Minibinder variants against PqqD

The target is the bacterial pyrroloquinoline quinone biosynthesis peptide chaperone PqqD.

Target sequence: MTTPHATPQAIPRLRRGVRCAYDRTRDTDVVLFPEGVLLLNPTASAVLDACDGATSIAAITHTLATEFHGVQATDILDLLTRLAARRVVDLD

Starting binder sequence: LPRRAAAPGGRFGGEANRRPQRGAVSAREAAEIFADVLRQFYDEMSPEDRAFYERMIARWRRLIQ

Folding the sequences together gives this model.
Amino acid sequence: MTTPHATPQAIPRLRRGVRCAYDRTRDTDVVLFPEGVLLLNPTASAVLDACDGATSIAAITHTLATEFHGVQATDILDLLTRLAARRVVDLD
Amino acid sequence: LPRRAAAPGGRFGGEANRRPQRGAVSAREAAEIFADVLRQFYDEMSPEDRAFYERMIARWRRLIQ
């Protein structure tokens, strides 16, 4: 079963074999997965750090709103939908 | 709680990137990034993870030729 479309109730987690890491050469966070590498901006990194398999996207959005200005739930949903389509995250 | 320290009052998305995304990198760049990360975290990796990263590096390097 695949659910590539994120909803506020979904609880994301990184799939097996996926790692977030810091790339010194490029001074950028990256996500490494079996099909390749994605370069992360700081906000994408913050979202993925919160994907612990126990926190809904709605709760992640709320938490990030206490740390940043201008948090938009639609941006987080769009990011996680794209990452699920690339098999980087799993959405329950 | 956030996993990384963030300056209080920082803007989500920042000026450098309004949309939190970046496309996939080239095969050459992917091979370099996998190799850099493997070297950086080698001692912390399980044997399975080491083998995985080594296989992926070799795969990406063949695609460059």

All structures and outcomes here are model predictions, not experimental results.

1. What is your best estimate: does I33K strengthen, weaken or preserve binding to the target? It weakens binding, by this estimate. In the binder's first helix, I33 rests against target R26, V30 and V37, whereas the lysine mutant cannot be placed reliably. A positive charge probably suits neither the two valines nor the arginine.

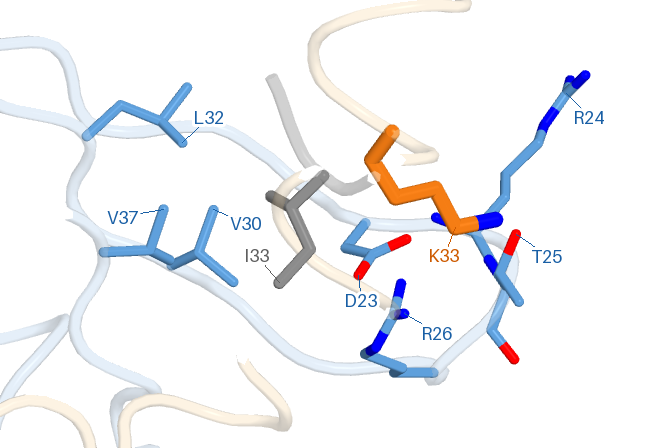
I33K near target R26, V30 and V37, with the old side chain gray, the new one orange and target residues blue. Each close-up shows one of several predicted models, with close polar atoms joined by dashes; the text follows the consensus of the predictions, so the two can differ.

2. What does I33E do to the interaction with the target? It loosens the predicted interaction. Again no dependable bound arrangement emerges. Glutamate could in principle pair with target R26, so the loss with either charge suggests that nonpolar packing matters more here.

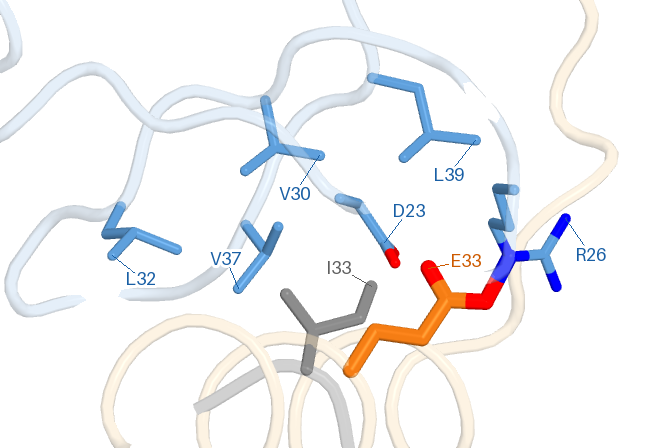
I33E beside target R26, V30 and V37.

3. How would you characterise the impact of I33L on the bound state? The modelled bound state is destabilised. Leucine is nonpolar too, yet the binder's placement is uncertain. Taken with the charged mutants, this points to a need for isoleucine's particular shape. The starting sequence remains the working design.

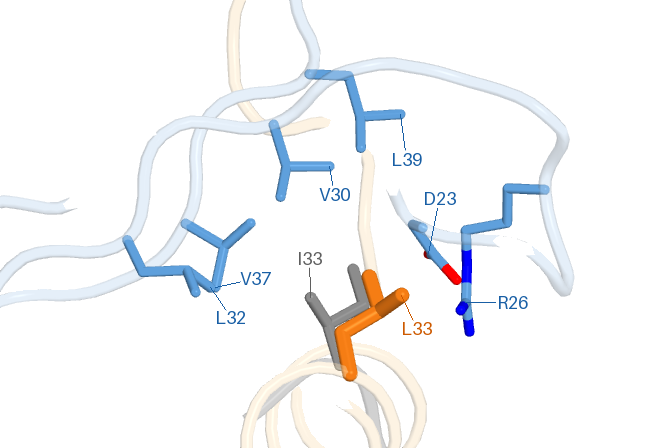
I33L with target R26, V30, L32 and V37.

4. How would binding shift if the binder took on F41Y? It is predicted to strengthen. F41, in the first helix, has no lasting partner, while tyrosine lies against target Y22 and hydrogen-bonds to its backbone. The added hydroxyl plausibly anchors the ring. Binder R3 and Q40 also gain polar links to target D29 and D23, respectively. F41Y joins the working design.

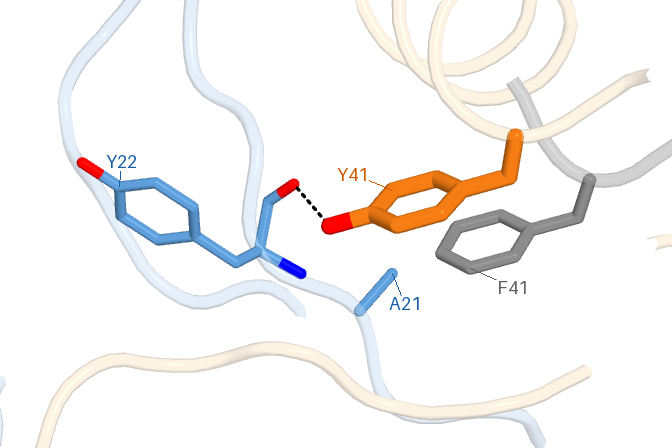
F41Y next to target A21 and Y22.

5. Will D36Y let the binder engage the target more strongly? No, less strongly, according to the prediction. D36 in the first helix forms a salt bridge with target R26, despite lying near the like charge of target D23. The tyrosine mutant has no reliable placement, perhaps because it gives up the bridge and adds bulk.

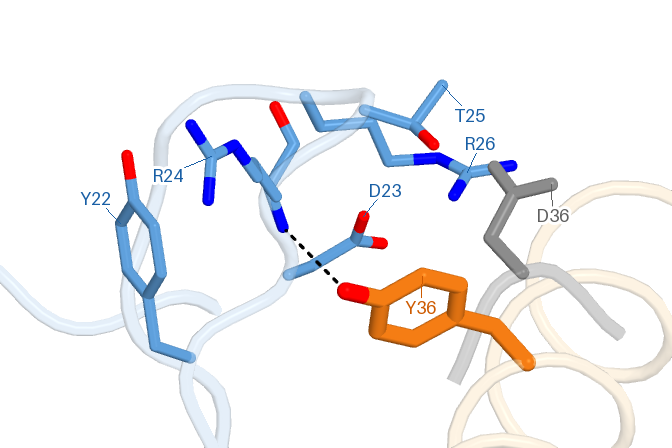
D36Y near target D23, T25 and R26.

6. Does W60F weaken or strengthen binding? It strengthens predicted binding. In the second helix, both rings lie against target E35 and G36, so the partners alone do not explain the gain, though the smaller ring may fit this loop better. Elsewhere, binder R18 reaches target G70 and binder F52 leaves target R19. W60F is carried forward.

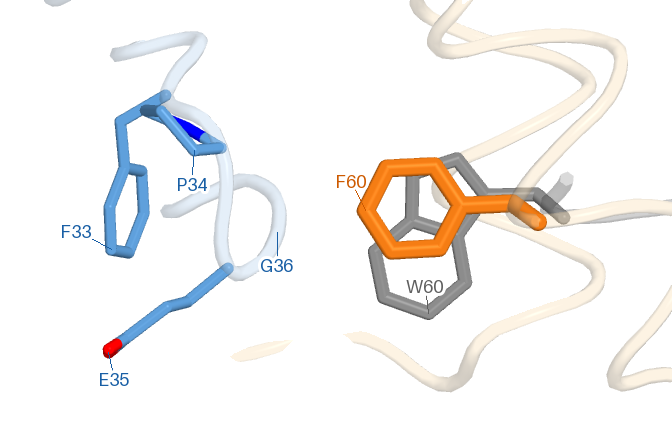
W60F beside target E35 and G36.

7. Would you estimate that G23L strengthens, weakens or preserves binding? It preserves it, by this estimate. G23, in the binder's strand, makes a backbone hydrogen bond with target L39. Leucine instead touches target L38 and R86, and the new packing may just offset the lost bond. The working design keeps glycine.

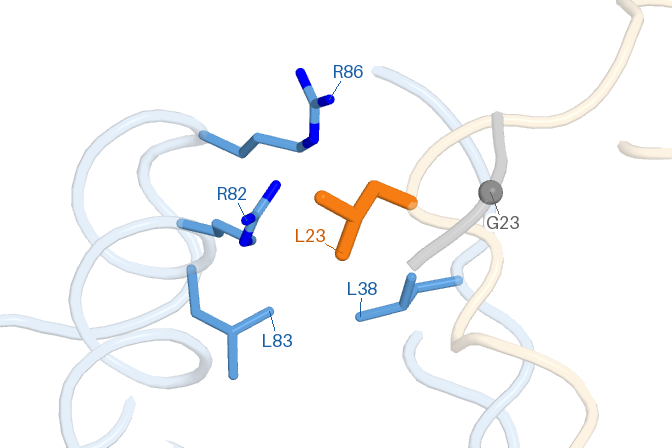
G23L with target L38 and R86.

8. What does R59H do to the interaction? Nothing notable; the predicted interaction holds. R59 in the second helix hydrogen-bonds to the backbone of target P34, which histidine only grazes. That bond seems to contribute little, and the change is not adopted.

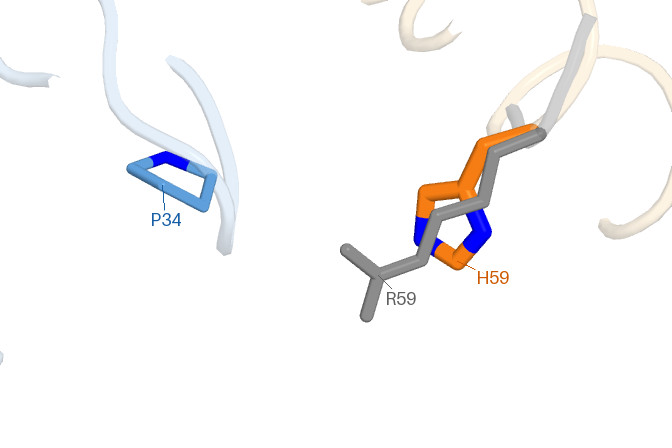
R59H next to target P34.

9. How would you characterise the effect of F34I on the bound state? The computed bound state is destabilised. Both side chains meet target L32 and V37 from the first helix, leaving the cause unclear. The broad aromatic ring may cover this nonpolar patch more fully than isoleucine can.

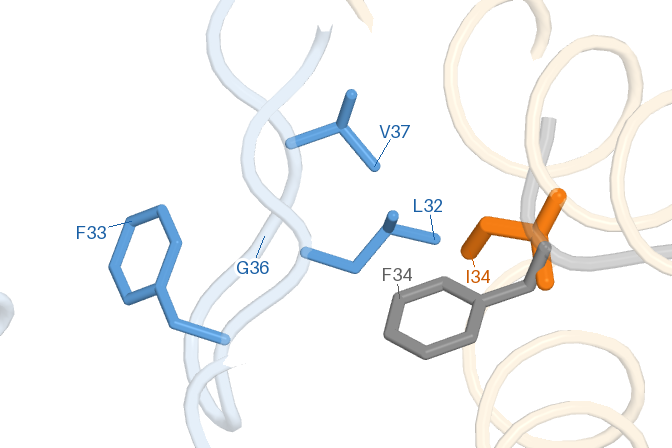
F34I beside target L32 and V37.

10. How would binding shift with F12M? It would be expected to weaken. The binder's loop residue F12 leans on target F68, whereas methionine lies against target E67. Losing the aromatic pairing may unsettle the neighbouring stretch, since binder N17 and R18 also lose contacts and binder G23 loses its bond to target L39.

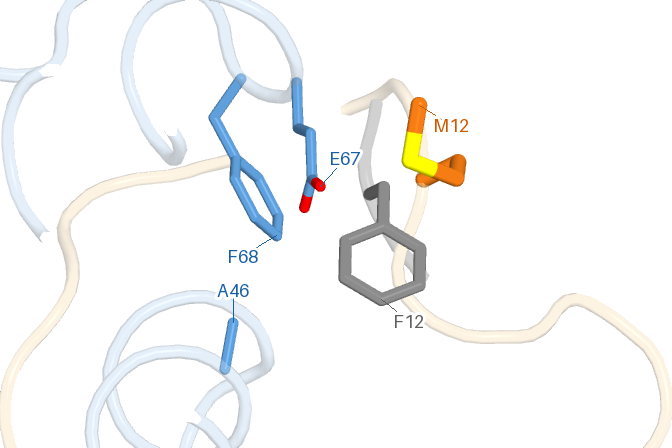
F12M near target E67 and F68.

11. Will Q21G let the binder engage more strongly? No, about as strongly in the model. Q21, in the strand, bonds to target N41 through its backbone, while glycine merely brushes N41 and nearby residues. The glutamine side chain appears dispensable, but the working design stays as it is.

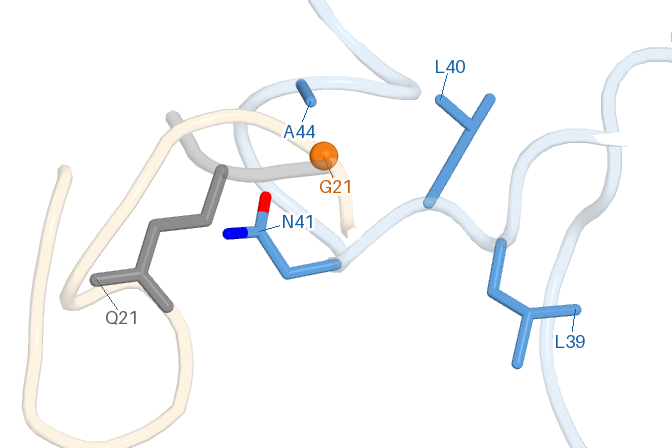
Q21G with target L39, N41 and A44.

12. Does Q21E weaken or strengthen binding? Neither; predicted binding is steady. Glutamate exchanges the backbone bond to target N41 for a salt bridge with target R82. Together with the glycine mutant, this suggests a tolerant position. Glutamine is retained.

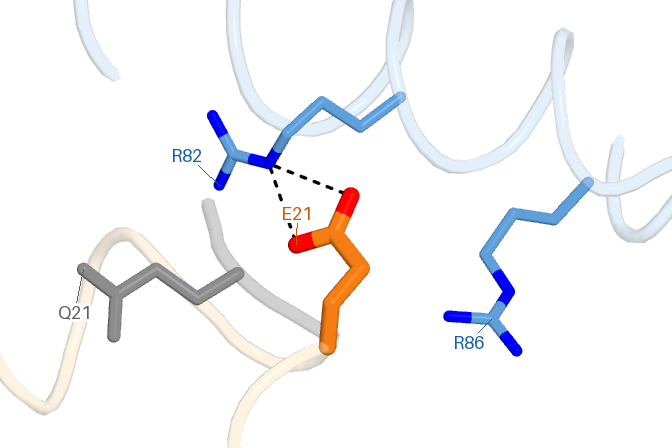
Q21E near target R82 and R86.

13. What is your best estimate of how D49E affects binding? It weakens binding, by this estimate. Binder D49, in the second helix, forms a salt bridge with target R19. Glutamate keeps the bridge, but the binder shifts and its N-terminal residues lose contacts with target C20, A21 and Y22. The longer side chain may impose a less favourable spacing.

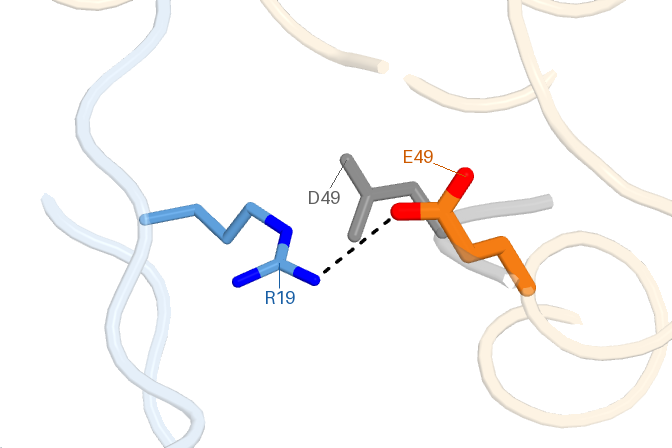
Binder D49E beside target R19.

14. What does D49K do to the interaction? It loosens the predicted interaction greatly. Lysine puts a positive charge where an acid paired with target R19, and no trustworthy bound arrangement results. Repulsion is a likely cause, and with D49E it implies that both charge and length matter.

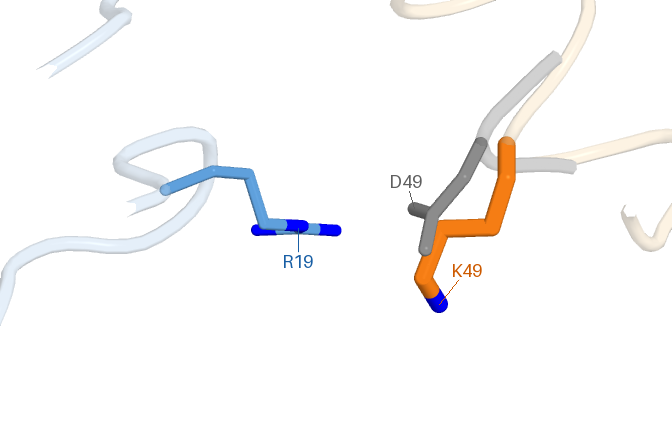
Binder D49K with target R19.

15. How would you characterise the impact of R59T on the bound state? The modelled bound state is essentially unaltered. Threonine gives up the hydrogen bond to the backbone of target P34 and finds no regular partner, a second sign that this bond matters little. The working design keeps arginine.

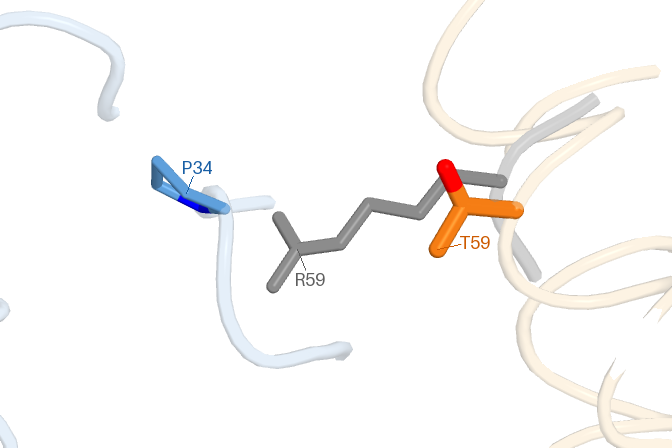
R59T near target P34.

16. How would binding shift if the binder took on R22I? It is predicted to strengthen greatly. R22, in the strand, only skims target L38, L39, R82 and R86, while isoleucine settles against L79 and L83 on a target helix. A nonpolar side chain probably suits these leucines, and it removes a positive charge near two arginines. Binder F52 also gains contact with target R19 and F33. R22I enters the working design.

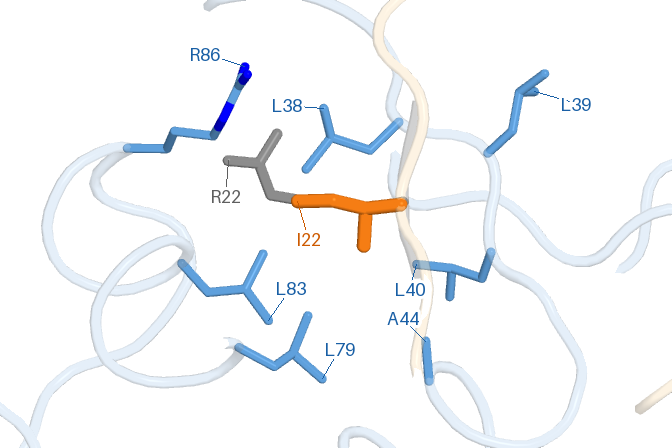
R22I among target L38, L39, L79, L83 and R86.

17. Will P20E let the binder engage more strongly? No, less strongly, as modelled. P20, in the loop just before the strand, nestles against target T43, A44, D75 and L79. Glutamate manages only a glancing contact with target N41, and binder N17 and R19 lose backbone hydrogen bonds. Proline's rigid ring may brace this loop, and an acid may be unwelcome near target D75.

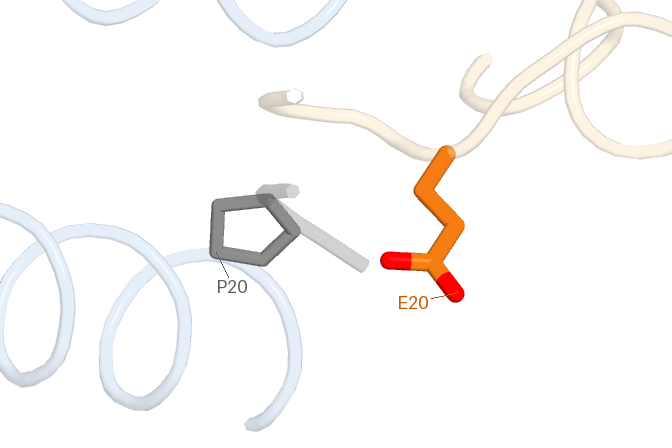
P20E in close-up, with no target residues drawn.

18. Does M56L weaken or strengthen binding? It weakens predicted binding sharply. M56 in the second helix presses on target P34, but leucine hardly reaches target F33 or P34, and binder F52 loses its hold on both. Methionine's longer, flexible chain may be needed to seat the helix against this loop.

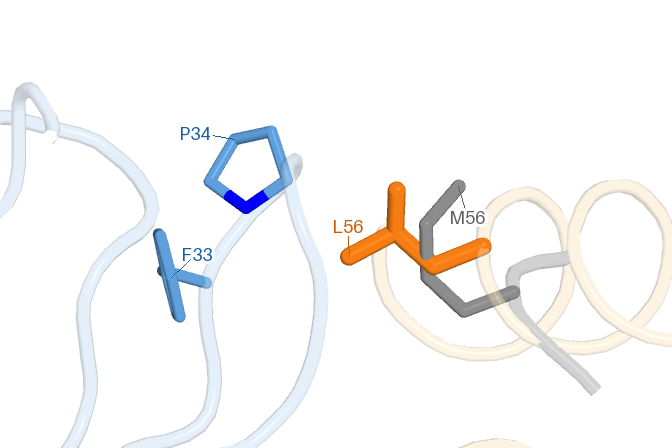
M56L beside target F33 and P34.

19. Would you estimate that R19N strengthens, weakens or preserves binding? It preserves it, by this estimate. The binder's loop residue R19 forms a salt bridge with target D75 and bonds through its backbone to target N41. Asparagine keeps only the backbone bond, so the bridge appears to add little. The change is not carried forward.

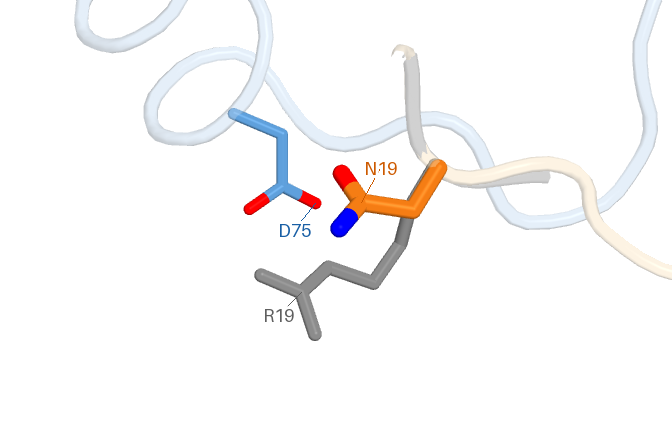
Binder R19N near target D75.

The best design overall combines F41Y, W60F and R22I, and is predicted to bind far better than the start, with a confidently modelled interface.

Final binder sequence: LPRRAAAPGGRFGGEANRRPQIGAVSAREAAEIFADVLRQYYDEMSPEDRAFYERMIARFRRLIQ

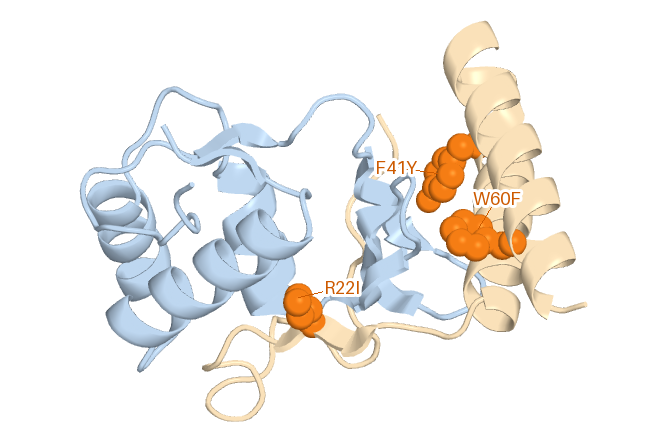
The whole final complex, with the target pale blue, the binder pale orange and the side chains of I22, Y41 and F60 as orange spheres.

The predictions favour closely fitted nonpolar side chains at several sites on PqqD. In the binder's loop and strand, these are an aromatic F12 against target F68, P20 against target A44 and L79, and I22 against target L79 and L83. The first helix does best with I33 and F34 over target V30, L32 and V37, and the second with M56 and F60 along the target loop from P34 to G36.

The favoured polar anchors are binder Y41, bonded to the backbone of target Y22, and the short acids D36 and D49 of the binder, facing target R26 and R19 respectively. Binder positions 19, 21, 23 and 59 tolerate the replacements tried. The predictions argue against charge at binder positions 20 and 33, arginine at 22, tyrosine at 36 and especially a positive charge at 49. They also discourage treating similar side chains as interchangeable, since I33L, D49E and M56L all reduce modelled binding.